# Designing a nanobody against a bacterial DUF2750 protein

A tyrosine on a loop, close to acidic residues and a helical stretch, marks this site on a bacterial DUF2750 domain-containing protein. All structures and binding effects described here are computed, not measured.

Target sequence: MTQSASQAWAFYREVAAAKTLWTVEDDVGYPAPKTAEGRRAQPFWSSQSRAAKVVAEVPAYAAFSPVAIPWDRFCETWVPDLMQDGLLVGVNWSGPRATGFDMEPEELKRNVQALIEDPKLRAPSA

Starting nanobody: QVQLVESGGGVVQPGRSLRLSCAASGFHIEINAVGWYRQAPGKQRELVASIFSNPKHINYADSVKGRFTISRDNSKNTMYLQMNSLKPEDTAVYYCAKLGPYRQEVEATYWGQGTQVTVSS

Predicted complex (target, then binder):
């Protein structure tokens, strides 16, 4: 199990519980930097405080503002549009350059939805 | 598949109004940056107005401020350009466009076929 996979499980649990996720936007759009594999990814966060920390601490994000997205809107609207644009989704990016785990939008949708549909899966292995 | 279809162009006298429509399919205008561009004969295509999901994030070219209003109807997935007080220099082919949904590539990535607006006496 990689460190990135452990961070992705925190994202899935938090979003499944809150039924809300976050991105950031400025007056012209959303950030979607290129990943190491060449595809662009739009970052999403599982809480406002995670997104706000990146805005406060990472200069490239200083002009952005956190935007709440209800989970149902993410599934119905965002996932299809992200797929149409060929974008990956960033998962709780953090650190001084706001980097982290990326995945296909449909994979993120499936993983969170599984935890919503079976609450026993949301509990950590304790 | 992304498609953008403009309508509402025509020939009008100076001082009159037109309303352009842009019907979008294959994406949701609610969460995407969209805009109107125009190209007069012999000129480069220029941005006229753009709108993003946050309604405070509307941009207008200086030449149209106070006369043109961009808007959208998310339930119809349609964007509009209300053009008031039209002048001969507004004569152009008007295009609607889907801008990149992300800041790093804000240039238009999909275009409609255009609709002609002609302002003459």
């Amino acid at each position: 199990m990689t460190q990135s996979a452990s961070q992705a499980w925190a994202f899935y649990r938090e979003v499944a519980a809150a039924k809300t996720l976050w991105t950031v936007e400025d007056d012209v759009g959303y950030p979607a930097p290129k990943t190491a594999e060449g595809r662009r990814a739009q970052p999403f966060w599982s809480s406002q405080s995670r997104a706000a920390k990146v805005v406060a601490e990472v200069p490239a994000y200083a002009a952005f503002s956190p935007v709440a997205i209800p989970w149902d809107r993410f599934c119905e609207t965002w996932v299809p549009d992200l797929m149409q644009d060929g974008l990956l989704v960033g998962v709780n990016w953090s650190g001084p350059r706001a980097t982290g785990f990326d995945m296909e939008p449909e994979e993120l949708k499936r993983n969170v939805q599984a935890l919503i549909e079976d609450p026993k899966l949301r509990a950590p292995s304790a | 598949q992304v498609q953008l279809v403009e309508s509402g162009g025509g020939v009008v006298q100076p001082g009159r109004s037109l309303r352009l429509s842009c019907a979008a399919s294959g994406f949701h205008i609610e969460i995407n940056a969209v805009g109107w561009y125009r190209q007069a004969p012999g000129k480069q295509r220029e941005l006229v107005a753009s709108i993003f999901s946050n309604p405070k994030h509307i941009n207008y070219a200086d030449s149209v401020k106070g006369r043109f209003t961009i808007s959208r109807d998310n339930s119809k997935n349609t964007m509009y350009l209300q053009m008031n007080s039209l002048k001969p220099e507004d004569t152009a082919v008007y295009y609607c466009a889907k801008l990149g949904p992300y800041r790093q590539e804000v240039e238009a990535t999909y275009w409609g076929q255009g609709t002609q607006v002609t302002v003459s006496s």

Numbering is sequential along each chain, without an antibody scheme, and every mutation is in the binder. Of its three binding loops, CDR1 starts against the target's helical Arg73, Thr77, Trp78 and Asp81. CDR2 meets the target loop from Asp26 to Tyr30, while CDR3 spans from that loop to Asp85 and Leu87.

## Trial 1

Might the variant with Leu99 to Gln and Pro101 to Arg bind more poorly than the starting design?

Prediction: No; it is expected to bind better and becomes the current lead. In CDR3, Arg101 keeps proline's backbone hydrogen bond with target Tyr30, adding a salt bridge to Asp85 and a hydrogen bond to Asp81's backbone. Positive charge plausibly suits this acidic patch. Binder position 99 makes no steady contact either way, but may still contribute.

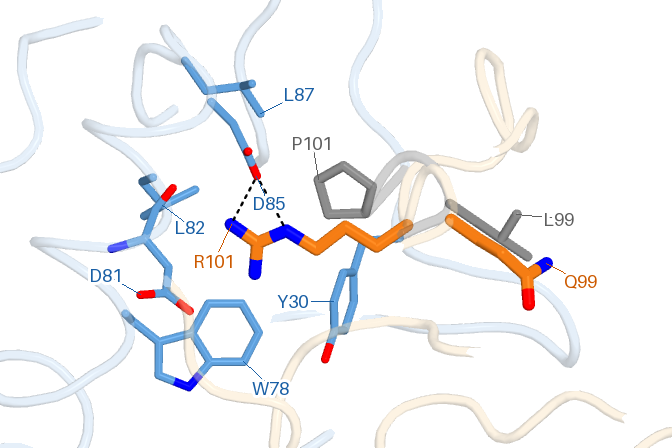
Pro101 to Arg and Leu99 to Gln with target Tyr30, Asp81 and Asp85, showing old side chains gray, new ones orange and target residues blue. Dashes in these pictures mark polar contacts in a single prediction; only those that persist from model to model count as bonds in the text.

## Trial 2

If I introduce Ile31 to Tyr and Arg101 to Phe, does binding go down?

Prediction: Yes, modelled binding drops sharply. In CDR1, Tyr31 gains a hydrogen bond to target Arg73 but loses isoleucine's contacts with Tyr30 and Asp81. Phe101 packs broadly, reaching target Trp78, Leu82 and Leu87, yet cannot form the Asp85 salt bridge.

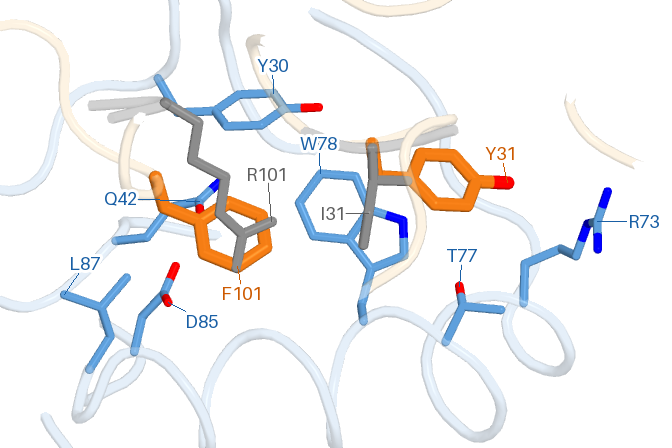
Arg101 to Phe and Ile31 to Tyr with target Arg73, Trp78 and Asp85.

## Trial 3

Is His28 to Leu with Val106 to Leu helpful, harmful or neutral?

Prediction: Very harmful to computed binding. In CDR1, Leu28 still rests against target Thr77 and Asp81 but loses histidine's side-chain hydrogen bond to Asp81. Binder position 106 touches target Val28 either way. The missing bond is a plausible cause, though neither mutation is tested alone.

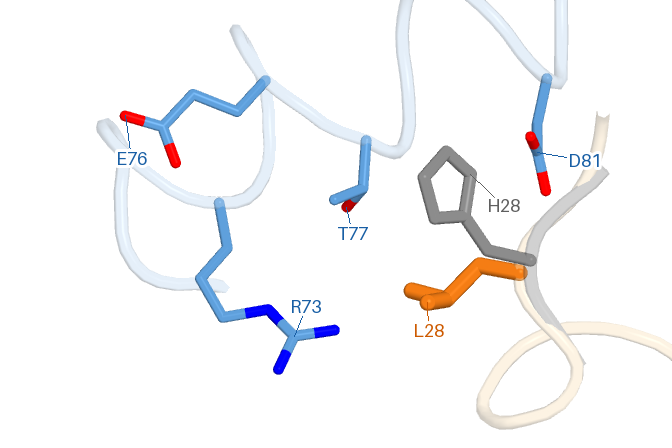
His28 to Leu with target Thr77 and Asp81.

## Trial 4

Might Asn32 to Met with Ser53 to Thr be expected to weaken binding?

Prediction: Yes, much poorer binding is expected. Nonpolar Met32 gives up a CDR1 hydrogen bond to target Asp81. In CDR2, Thr53 bonds to target Glu25 where serine bonded to Tyr30, and binder Phe52 also leaves that tyrosine.

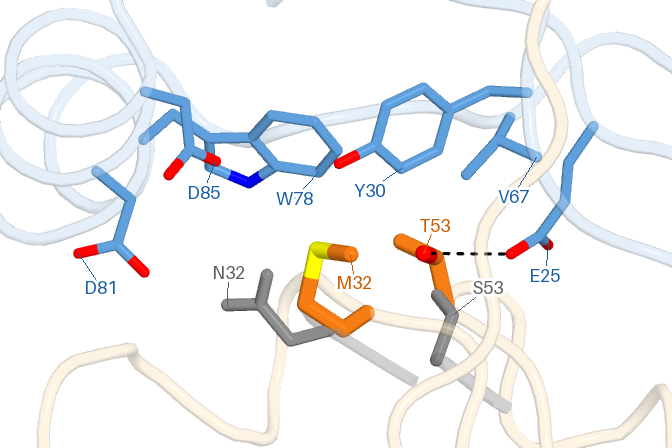
Ser53 to Thr and Asn32 to Met with target Glu25, Tyr30 and Asp81.

## Trial 5

If I introduce Asn32 to Arg and Arg101 to Tyr, does binding fall?

Prediction: Yes, it is predicted to fall steeply. Arg32 takes over the salt bridge to target Asp85, while Tyr101 lies against Asp85 and Leu87 and loses the backbone bond to target Tyr30. Supplying the charge from CDR1 is apparently not enough.

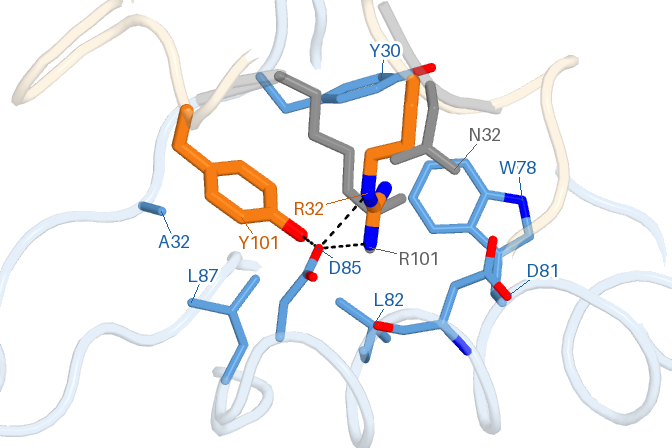
Arg101 to Tyr and Asn32 to Arg with target Tyr30, Asp81 and Asp85.

## Trial 6

How does Arg103 to Pro with Gln104 to Asp rate: helpful, harmful or neutral?

Prediction: Harmful to modelled binding. In CDR3, Pro103 loses arginine's salt bridge to target Asp26, its packing against Val28 and Phe64, and its backbone bond with Tyr30. Proline has neither a charge nor a backbone NH. Asp104 trades glutamine's hydrogen bond to target Ala32 for a salt bridge with Arg40.

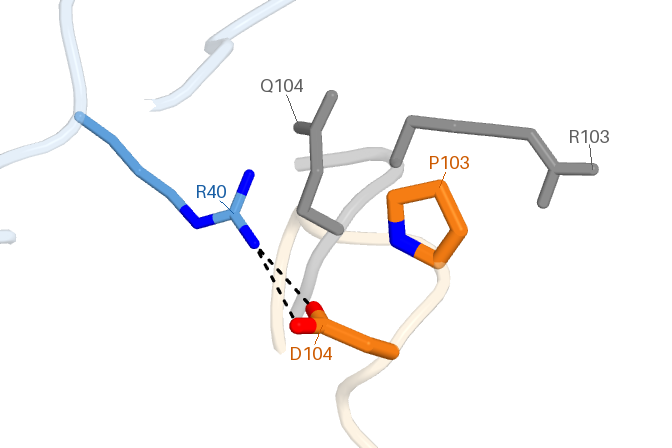
Arg103 to Pro and Gln104 to Asp with target Arg40, the old binder overlaid on the new pose.

## Trial 7

Might a variant carrying Asn54 to Pro and Gly100 to Pro bind more poorly?

Prediction: No; better binding is expected, and this becomes the current lead. The old residues only graze the target, and neither proline touches it steadily. Elsewhere, binder Lys56 gains a salt bridge to target Glu25, and binder Tyr102 a hydrogen bond to target Gln42. The prolines may act indirectly by stiffening CDR2 and CDR3.

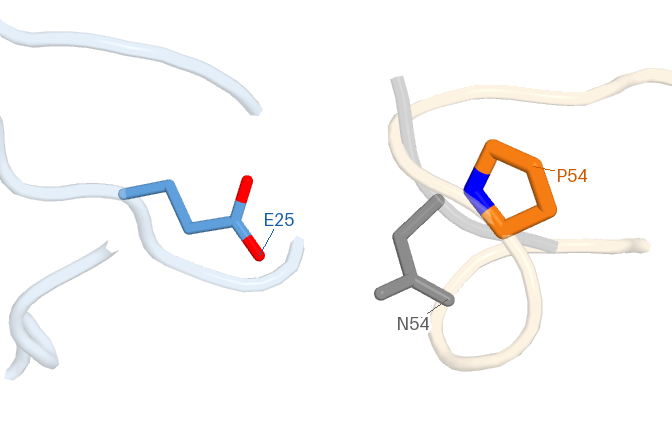
Asn54 to Pro with target Glu25.

## Trial 8

If I introduce Asn32 to His and His57 to Arg, does binding go down?

Prediction: No, computed binding goes up, making this the current lead. His32 keeps the hydrogen bond to target Asp81 and adds packing there. In CDR2, Arg57 retains histidine's contacts, adding a salt bridge to target Glu25 and a bond to Asp27's backbone. Binder Lys56 loses its bridge, while Pro54 now reaches target Tyr30 and Val67. Either mutation could explain the gain.

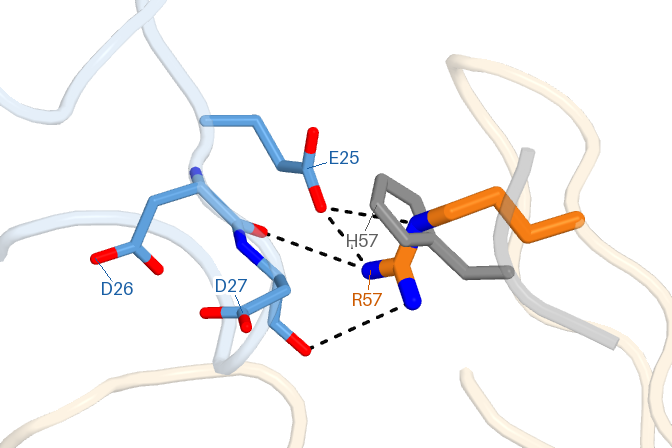
His57 to Arg with target Glu25, Asp26 and Asp27.

## Trial 9

Is Pro54 to Leu with Arg101 to Tyr helpful, harmful or neutral?

Prediction: Very harmful to predicted binding. Leu54 loses proline's backbone bond to target Tyr30 and its close fit against Val67 and Trp78. Tyr101 touches target Tyr30 and Leu87 but forfeits both arginine's backbone bond and the Asp85 salt bridge.

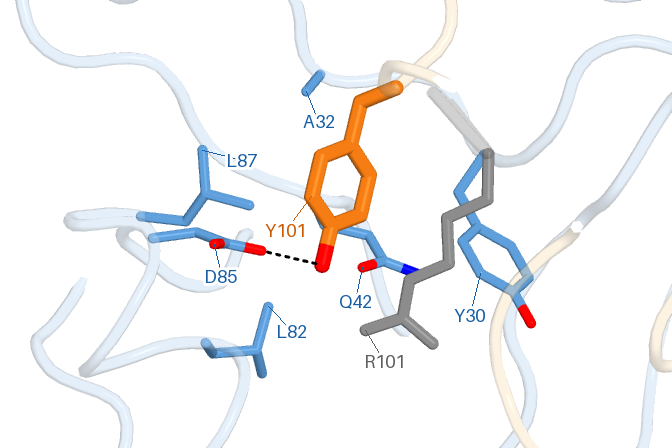
Arg101 to Tyr with target Tyr30, Asp85 and Leu87, the old binder overlaid on the new pose.

## Trial 10

Might Gly26 to Ala with Glu107 to Asp be expected to weaken binding?

Prediction: No; similar binding is expected, and the current lead stays. Binder position 26 bonds to target Gln84 through its backbone, which alanine preserves. At binder position 107, either acid leaves a negative charge near target Asp85.

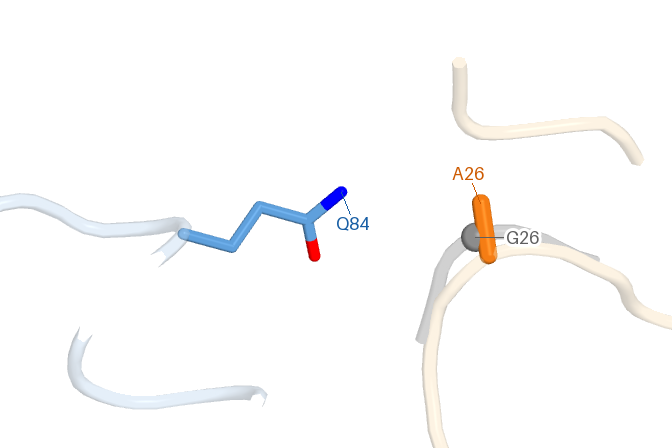
Gly26 to Ala with target Gln84.

## Trial 11

If I introduce Phe27 to Lys and Ser53 to Met, does binding fall?

Prediction: Yes, the computed outcome is far worse, with no reliable placement of the binder. Phe27 in CDR1 and Ser53 in CDR2 only brush the target beforehand, so contacts do not explain this. They may support the loops' shapes.

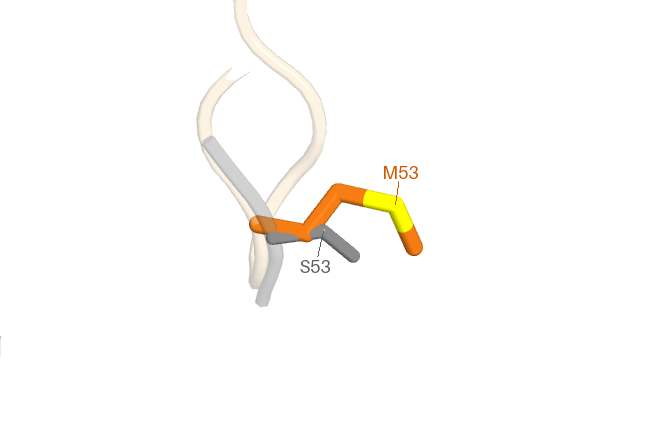
Ser53 to Met overlaid on the earlier design's pose, with no target residue close enough to draw.

## Trial 12

How does Phe52 to Asp with Tyr102 to Phe rate: helpful, harmful or neutral?

Prediction: Harmful to modelled binding. Asp52 loses the ring's packing against target Glu25, Gly29 and Tyr30, and its charge probably suits that acidic loop poorly. Phe102 keeps tyrosine's packing but, lacking the hydroxyl, loses the hydrogen bond to target Gln42.

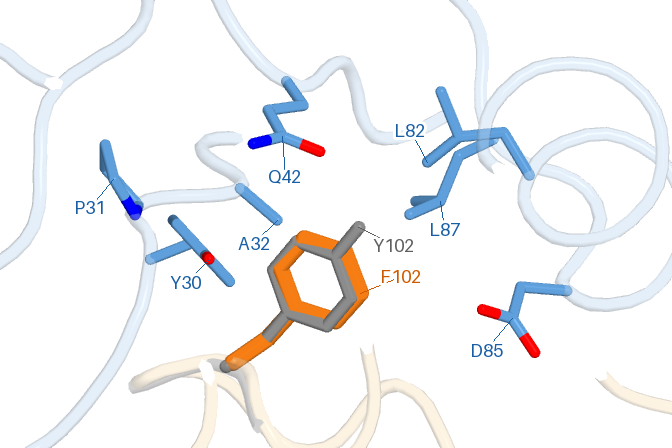
Tyr102 to Phe with target Tyr30, Gln42 and Leu87.

## Trial 13

Might a variant carrying Tyr102 to Ile and Arg103 to Ile bind more poorly?

Prediction: Yes, far poorer binding is expected. Ile102 still touches target Ala32 and Leu87 but no longer reaches Tyr30 or Gln42. Ile103 keeps the backbone bond and packs along the target loop, yet loses the Asp26 salt bridge. Hydrophobic contact alone seems insufficient here.

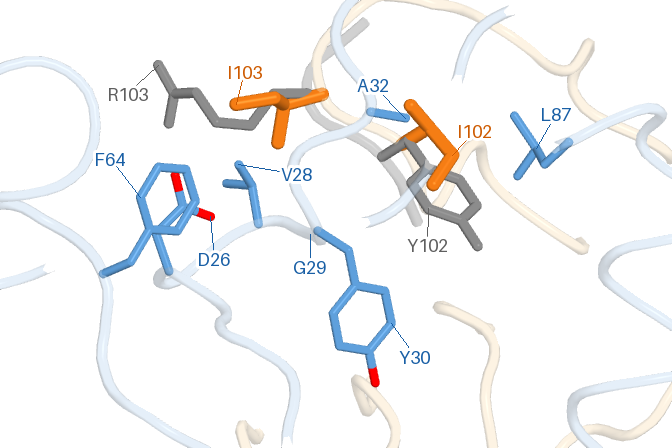
Arg103 to Ile and Tyr102 to Ile with target Asp26, Tyr30 and Leu87.

## Trial 14

If I introduce Arg57 to His and Arg101 to Leu, does binding go down?

Prediction: Yes, predicted binding drops. His57 loses the salt bridge to target Glu25, and Leu101 the one to Asp85. Leucine keeps the backbone bond and adds packing against target Leu82 and Leu87, which apparently cannot make up for the lost charges.

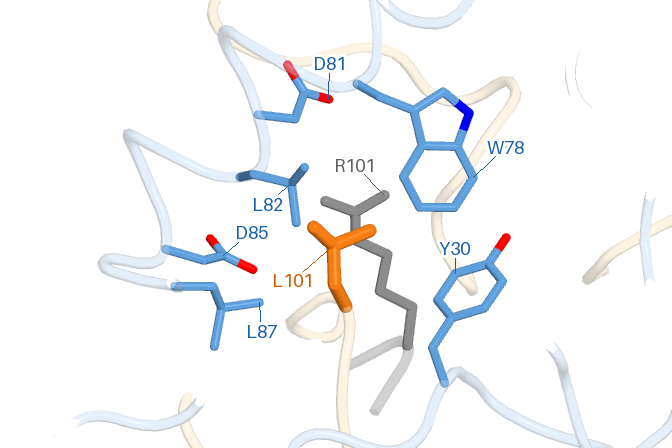
Arg101 to Leu with target Leu82, Asp85 and Leu87.

## Trial 15

Is Arg103 to Tyr with Glu107 to Asp helpful, harmful or neutral?

Prediction: Harmful to computed binding. Tyr103 preserves arginine's packing and backbone bond but replaces the salt bridge to target Asp26 with a hydrogen bond. Asp107 remains near target Asp85 and appears tolerated in trial 10, so the lost positive charge is the likelier cause.

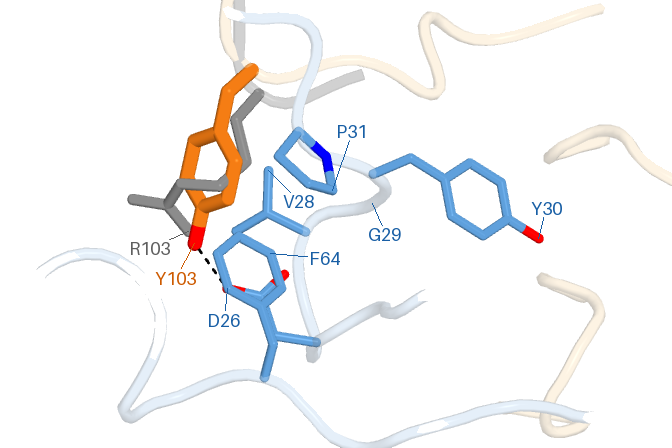
Arg103 to Tyr with target Asp26, Val28 and Phe64.

## The final design

The best design comes from trial 8 and is predicted to bind far better than the start. It carries Asn32 to His, Asn54 to Pro, His57 to Arg, Leu99 to Gln, Gly100 to Pro and Pro101 to Arg.

Final sequence: QVQLVESGGGVVQPGRSLRLSCAASGFHIEIHAVGWYRQAPGKQRELVASIFSPPKRINYADSVKGRFTISRDNSKNTMYLQMNSLKPEDTAVYYCAKQPRYRQEVEATYWGQGTQVTVSS

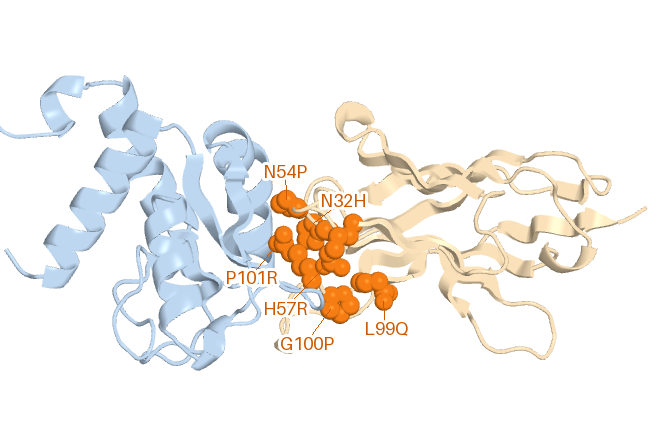
The final complex, with the target pale blue, the binder pale orange and side chains that differ from the start as orange spheres.

## What this target wants

Because mutations come in pairs, preferences at single positions are inferences. The predictions favor arginines at binder positions 57, 101 and 103, facing target Glu25, Asp85 and Asp26 respectively. Around target Tyr30, they favor backbone bonds from CDR3 and aromatic rings at binder positions 52 and 102, the latter with a hydroxyl for target Gln42.

Along the target helix, they favor hydrogen-bonding histidines at binder positions 28 and 32 for Asp81, with binder Ile31 against target Trp78. Prolines at binder positions 54 and 100 appear to suit the loops.

The predictions argue against trading salt bridges or hydrogen bonds for hydrophobic bulk, placing an acid at binder position 52, or assuming that lightly contacting residues such as binder Phe27 and Ser53 are free to change.